# Edits to a nanobody directed at bacterial ribosomal protein uL23

An arginine on a loop of uL23, a protein of the large ribosomal subunit, marked the site examined here. It lay near a pair of lysines, while another part of the site offered proline, isoleucine and phenylalanine side chains. All structures and effects described below are unverified predictions from a structural model.

Target sequence: MDARDILIRPLITERTTELMAEGKYVFVVAKAANKIEISKAVSDIFKVKVESVNTVNVLGKVKRMGRSIGKRSDYKKAIVKLAAGETIEFFEA

Starting nanobody sequence: DVQLVESGGGLVQPGGSLRLSCAASESLDDDDQLAWYRQGPGEQRELVAVIYYSGKTKYADSVKGRFTISRDNAKNMVYLLMSNLRPEDTAVYYCNRFWETPWGQGTQVTVSS

Backbone model:
Amino acid sequence: MDARDILIRPLITERTTELMAEGKYVFVVAKAANKIEISKAVSDIFKVKVESVNTVNVLGKVKRMGRSIGKRSDYKKAIVKLAAGETIEFFEA
Amino acid sequence: DVQLVESGGGLVQPGGSLRLSCAASESLDDDDQLAWYRQGPGEQRELVAVIYYSGKTKYADSVKGRFTISRDNAKNMVYLLMSNLRPEDTAVYYCNRFWETPWGQGTQVTVSS
Repeated sequence: MDARDILIRPLITERTTELMAEGKYVFVVAKAANKIEISKAVSDIFKVKVESVNTVNVLGKVKRMGRSIGKRSDYKKAIVKLAAGETIEFFEA
Repeated sequence: DVQLVESGGGLVQPGGSLRLSCAASESLDDDDQLAWYRQGPGEQRELVAVIYYSGKTKYADSVKGRFTISRDNAKNMVYLLMSNLRPEDTAVYYCNRFWETPWGQGTQVTVSS
């Protein structure tokens, strides 16, 4: 599986931004991807050393859409711990 | 998933002001950080500003002090107040959840005498 097919996008929230101070970075990943594939993809794309990877399957949230109810898609996230001194920057300003 | 629709663009003289709006099709929550991007003629799309659910903001260096992003969580709205506009601010402006796709149609801002 290609690295671009494994890492779908970074997952950036206030909570995950706090994790960046601990050297942890969160991504939405392909549901079929395993920890080894994710580690290699992050290393290859960002040119960083990965210490560990943990994955979580997340149920999509139910959302109000006027008078009806919708559901966001389920997804898999990966919490990627980088080796000491490594960082990834997602905002260029 | 959520749809975001930009509006409020137009033609403005250098030094002028303009407020862009972005309306979300569904409720937003603490997973939803919102951003404005822009793409000038022949340019790559660039991040302009981001606002987190809490109201915390960050800006591209090129717009700091001139642009203000804000959000109204109750109305599912995001705004970009642009002041002291320059010709280089001319672009199509896009609103989306930070790092999300696909992009909407955008709203054209043209700064010209």

Residues were numbered sequentially along each chain, without an antibody numbering scheme. Initially, the binder's acidic CDR1 faced target K61, K63 and R72, its CDR2 met target T13, E14 and F91, and its CDR3 lay against target R9, P10, I12 and F90. Each mutant was made from, and compared with, the best design up to that point, called the template. All edits refer to the binder.

1. D31N/D32G, in CDR1, reduced predicted binding. Binder D31 had formed a salt bridge with target K61, and D32 with target R72, whereas the mutant could not be placed reliably on the target. Removing both negative charges probably weakened attraction to this basic patch, although the edits could not be assessed separately.

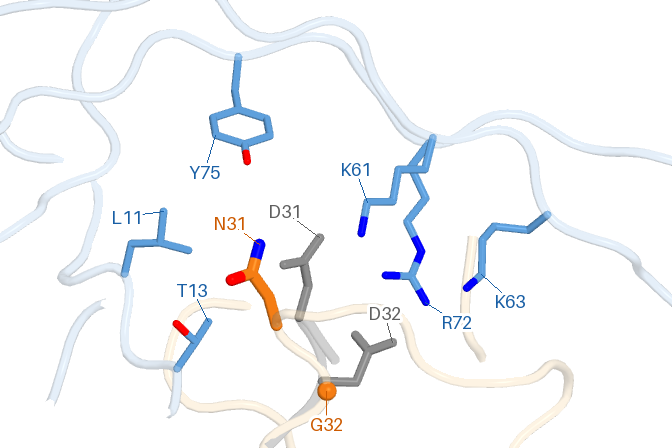
D31N/D32G laid onto the template's pose near target K61, K63 and R72, with old side chains in gray, new ones in orange and target residues in blue. Only one of the repeated predictions is pictured each time, with dashes for its possible hydrogen bonds; the text follows the consensus of the predictions, so the two can differ.

2. S27E, in CDR1, came out ahead in the prediction and became the template. The serine had made backbone hydrogen bonds to target K63 and R72. The glutamate kept the bond to R72, packed against target R64 and formed a backbone-to-backbone hydrogen bond with it. No new salt bridge appeared, so the gain may have reflected this closer fit and a general attraction to the basic surroundings.

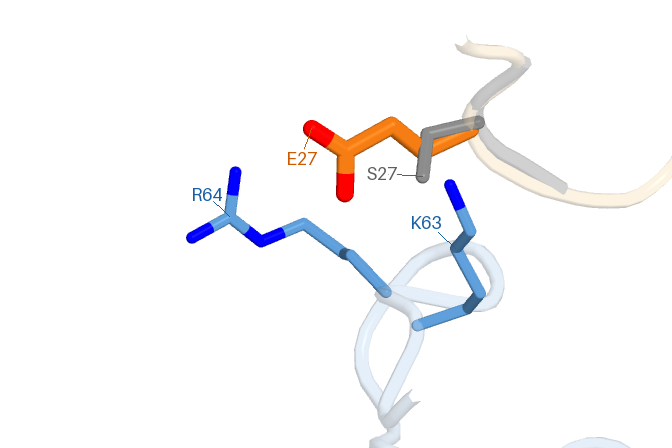
S27E beside target K63 and R64.

3. E27W ranked far worse. The glutamate had lain along target R64, but with tryptophan the model found no dependable binding arrangement. A bulky, uncharged ring was presumably a poor match for this positively charged strand.

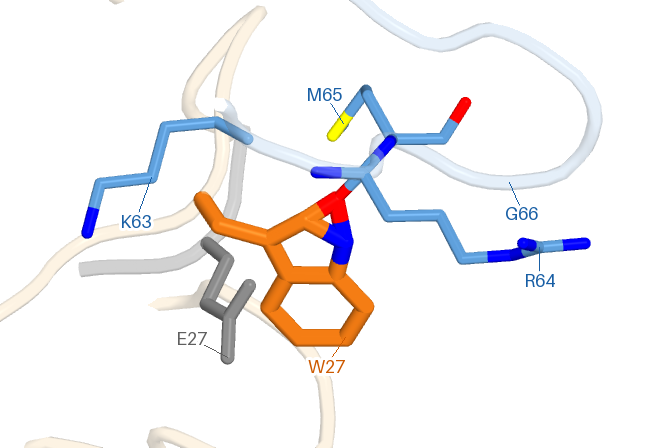
E27W with target K63, R64, M65 and G66.

4. D29Y, also in CDR1, was predicted to be strongly deleterious. Binder D29 had formed salt bridges with both target K61 and K63, which a neutral tyrosine could not reproduce, and the position of the nanobody became uncertain.

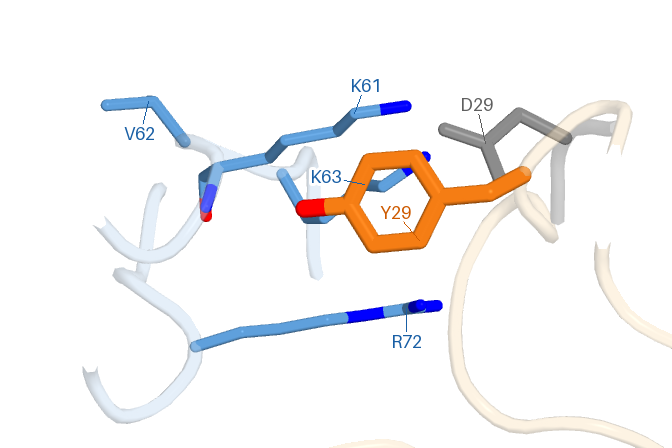
D29Y laid onto the template's pose near target K61, K63 and R72.

5. With E27Q/E100D, predicted binding was greatly reduced. Binder E27 had contacted target R64 and R72, and E100 in CDR3 had packed against target R9 and formed a salt bridge with it. The mutant yielded no reliable complex. One edit removed a charge and the other shortened an acid's reach, and either could have been responsible.

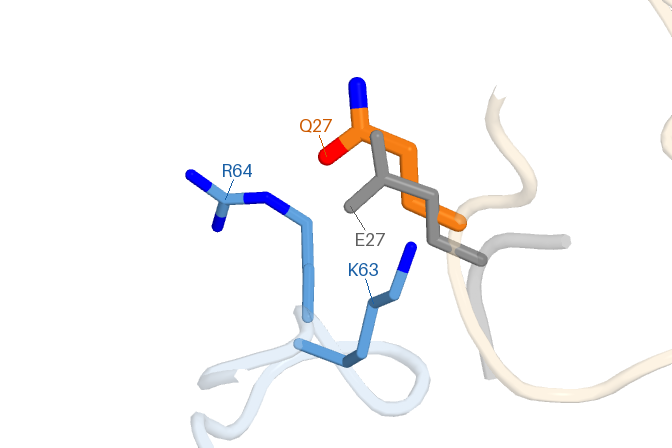
The E27Q edit next to target K63 and R64.

6. D32S fell far behind in the prediction. Serine lacked the charge that had paired this CDR1 position with target R72, and no convincing binding mode remained. As a single edit, it suggested that the aspartate was an anchor in its own right.

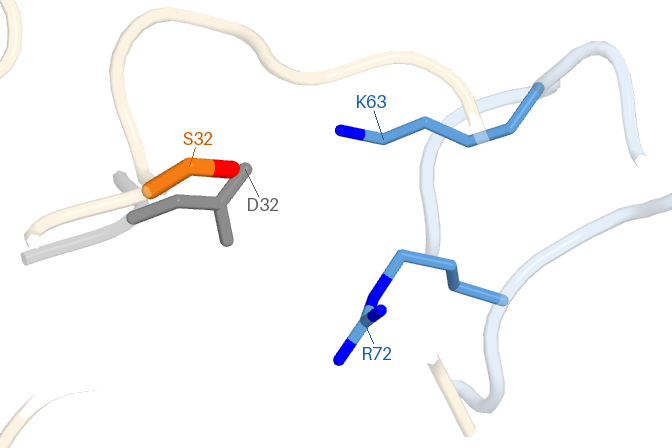
D32S near target K63 and R72.

7. D30S/Y59E was expected to reduce affinity. In CDR1, the salt bridge from D30 to target K61 gave way to a glancing contact between serine and target T13. In CDR2, Y59 had made no consistent contact, and the glutamate only grazed target F91. The lost ion pair or the new charge near a hydrophobic ring might each have contributed.

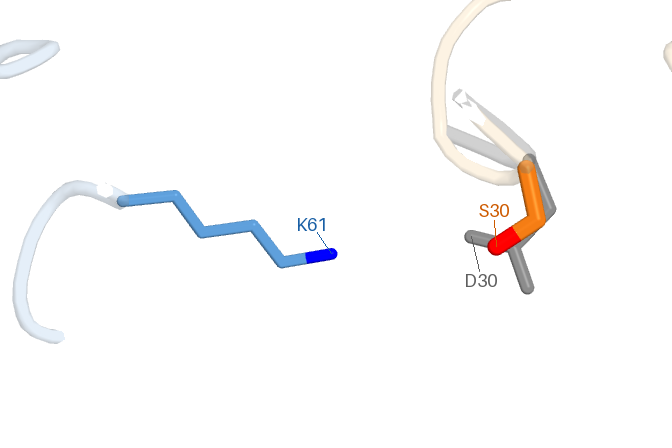
The D30S edit and target K61.

8. D29Q ranked much worse. The salt bridges to target K61 and K63 were no longer possible, and the complex could not be modelled with confidence. Since a polar amide fared poorly here, as the aromatic ring had, negative charge was the likely requirement.

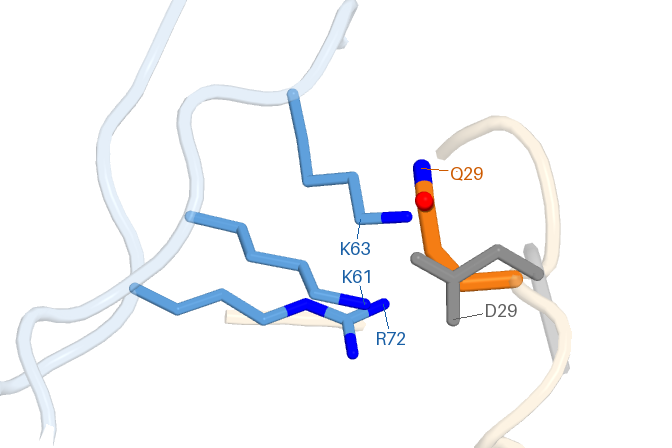
D29Q laid onto the template's pose beside target K61, K63 and R72.

9. D31W was expected to reduce affinity sharply. It replaced an aspartate paired with target K61 by a large neutral ring, leaving the binder without a well-defined position. Both the missing charge and the added bulk were plausible causes.

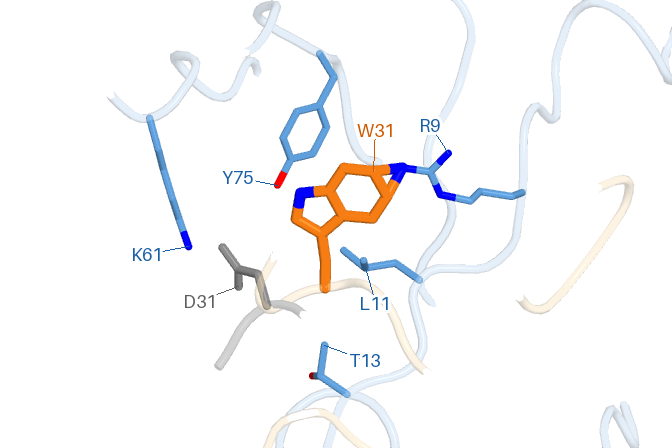
D31W among target R9, L11, T13, K61 and Y75.

10. D30E left predicted binding essentially unchanged, and the template was retained. Glutamate formed the same salt bridge with target K61 as aspartate had, the flexible lysine apparently accommodating the extra methylene.

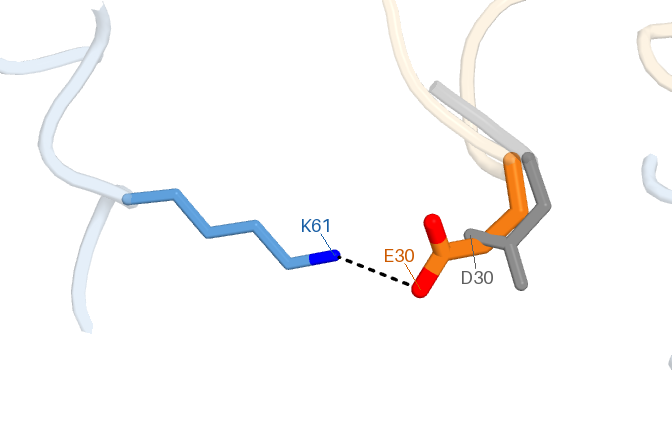
D30E and target K61.

11. R97Y, in CDR3, was strongly deleterious in the prediction. Binder R97 had sat close to the like charges of target R9 and R72, so its replacement might have relieved repulsion, yet no trustworthy complex was obtained. The contacts did not explain this result. The arginine may have supported the conformation of the binder's own loops.

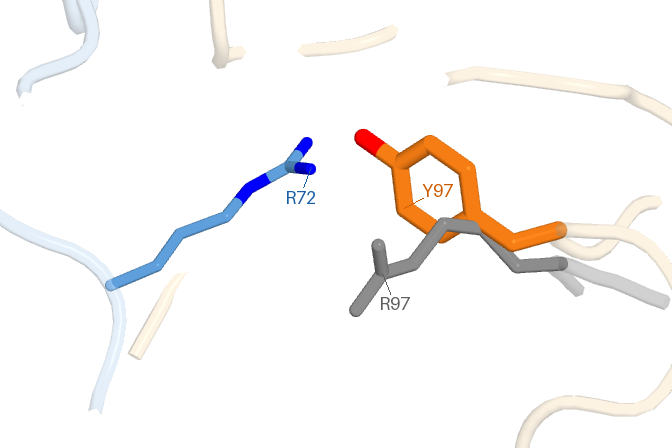
R97Y near target R72.

12. E26M/Y52I improved predicted binding and was adopted as the template. In CDR1, methionine gave up the glutamate's salt bridge with target R72 but still packed against R72 and target M65. In CDR2, Y52 had lain against target I12 and E14, whereas the isoleucine met target F91. The binder also shifted, bringing its Y53 against target T13 and E14 and moving its Q33 from target T13 to I12. Binder D30 lost its salt bridge with target K61, and S54 its hydrogen bond to target E14. Better nonpolar packing may have outweighed these losses, but neither edit could be credited alone.

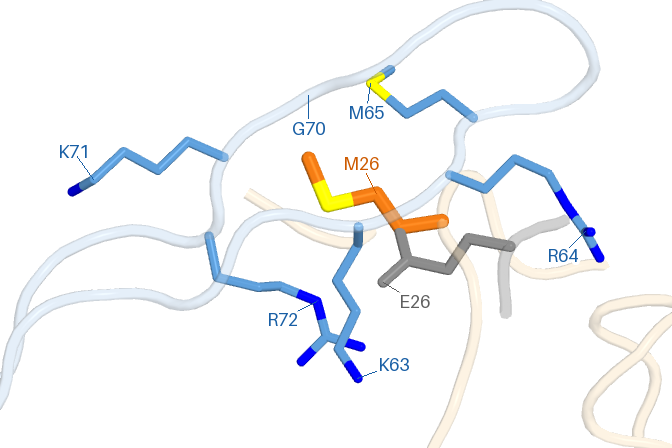
The E26M edit with target K63, M65 and R72.

13. F98H, in CDR3, was predicted to be neutral and was not kept. The phenylalanine had packed against target P10, I12, F90 and F91. Histidine retained contact with F90 and F91 and added a hydrogen bond to the F90 backbone, which perhaps compensated for the reduced hydrophobic contact.

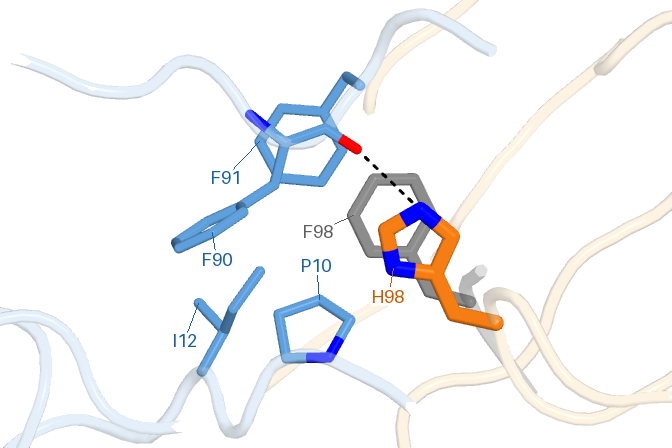
F98H among target P10, I12, F90 and F91.

14. F98W came out behind in the prediction. Tryptophan touched the same target residues as phenylalanine, but binder D29 lost its salt bridge with target K61. The larger ring may have displaced the binder enough to disturb CDR1.

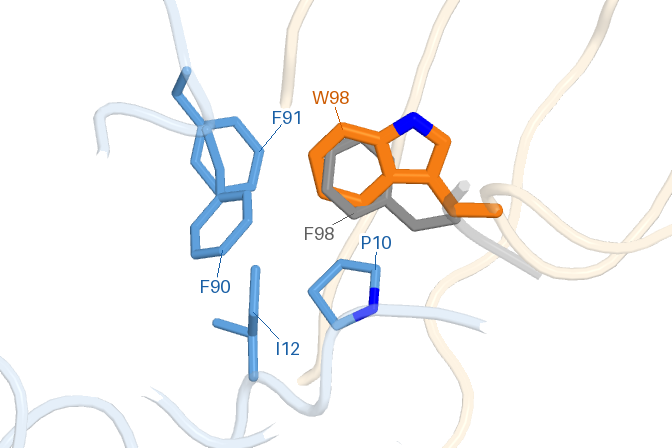
F98W with target P10, I12, F90 and F91.

15. M26E/Y53F ranked worse. The restored glutamate regained its salt bridge with target R72. In CDR2, phenylalanine preserved packing against target I12, T13 and E14, but could not make the tyrosine's hydrogen bond to target T17. The recovered ion pair was thus insufficient to offset the loss of the methionine, the hydroxyl or both.

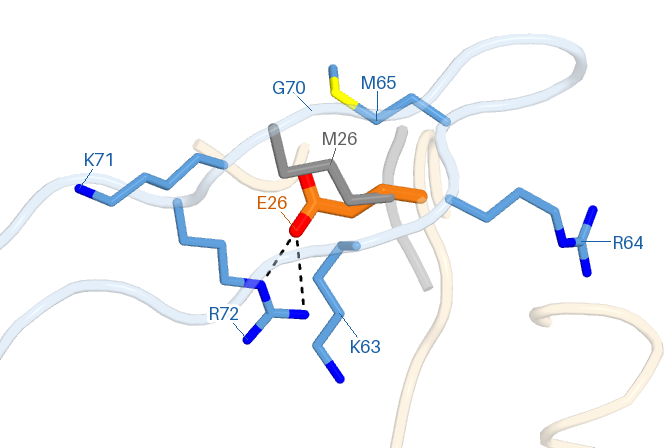
The M26E edit beside target K63, M65 and R72.

16. S54A, in CDR2, was expected to enhance affinity and was carried forward. The serine had been making only marginal contact with target E14, and the alanine made no persistent contact. Binder I52 also lost its packing against target F91. These changes did not account for the gain, though a hydroxyl without a partner was probably dispensable.

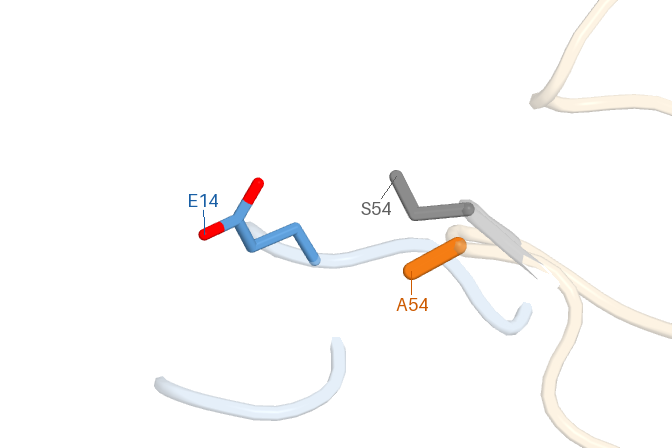
S54A and target E14.

17. Predicted binding was severely reduced by Y53F/R97A. Binder Y53 had hydrogen-bonded to target T17, and R97 had lain near target R9 and R72. The mutant had no credible placement on the target. The result agreed with the earlier replacements of both residues, but could not be assigned to either.

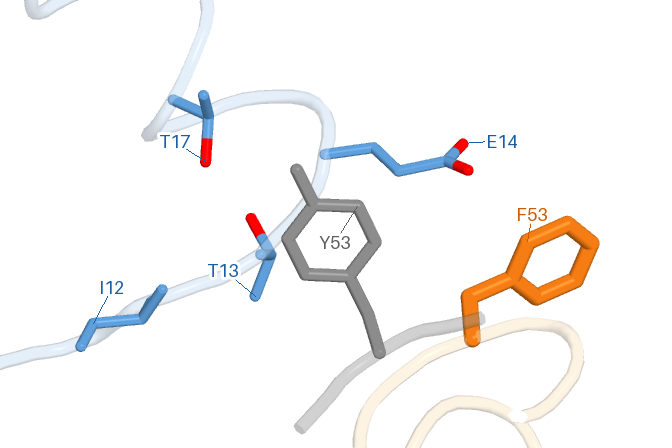
The Y53F edit with target I12, T13, E14 and T17.

18. D31H/F98V was predicted to be deleterious. Histidine still packed against target T13 but lost the salt bridge with target K61. Valine reached target P10 and F91 but no longer I12 or F90. Binder W99 moved from target L7 and I45 toward target F27 and F90, binder I52 regained target F91, and binder D1 lost its packing against target S73. The missing charge and the smaller hydrophobic side chain could both have mattered.

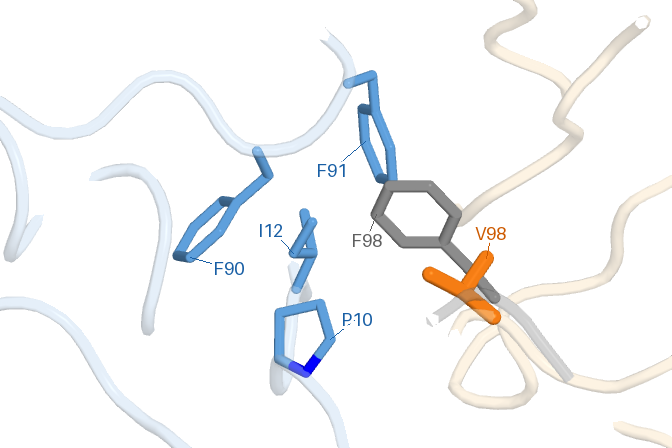
The F98V edit among target P10, I12, F90 and F91.

The best design was mutant 16, carrying E26M/S27E/Y52I/S54A. It ranked far better than the starting nanobody, and its interface was predicted with confidence.

Final nanobody sequence: DVQLVESGGGLVQPGGSLRLSCAASMELDDDDQLAWYRQGPGEQRELVAVIIYAGKTKYADSVKGRFTISRDNAKNMVYLLMSNLRPEDTAVYYCNRFWETPWGQGTQVTVSS

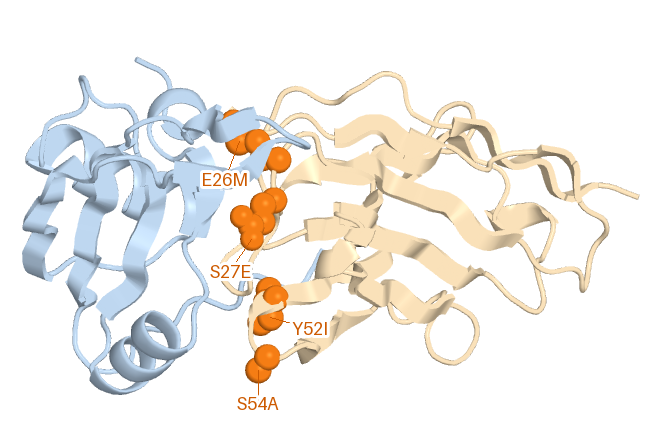
The final complex, with the target in pale blue, the binder in pale orange and side chains differing from the start as orange spheres.

Overall, the predictions favored an acidic CDR1, with binder D29 facing target K61 and K63, D31 facing K61, D32 facing R72, and E27 lying along R64. Neutral replacements of D29, D31 or D32, and tryptophan at binder position 27, were disfavored. Acids were not needed everywhere: D30 accepted glutamate and later lost its salt bridge, while M26 packed against target M65 and R72 in the best design.

On the hydrophobic side, the predictions favored a medium-sized ring, phenylalanine or histidine, at binder position 98 against target F90 and F91, with tryptophan best avoided. Binder W99 covered target L7 to P10, I45 and F46, and E100 paired with target R9, although neither was varied alone. In CDR2, the preferred combination was I52, a small A54, and Y53 with its hydroxyl bonded to target T17. Finally, the predictions favored keeping binder R97 despite the positive charges near it.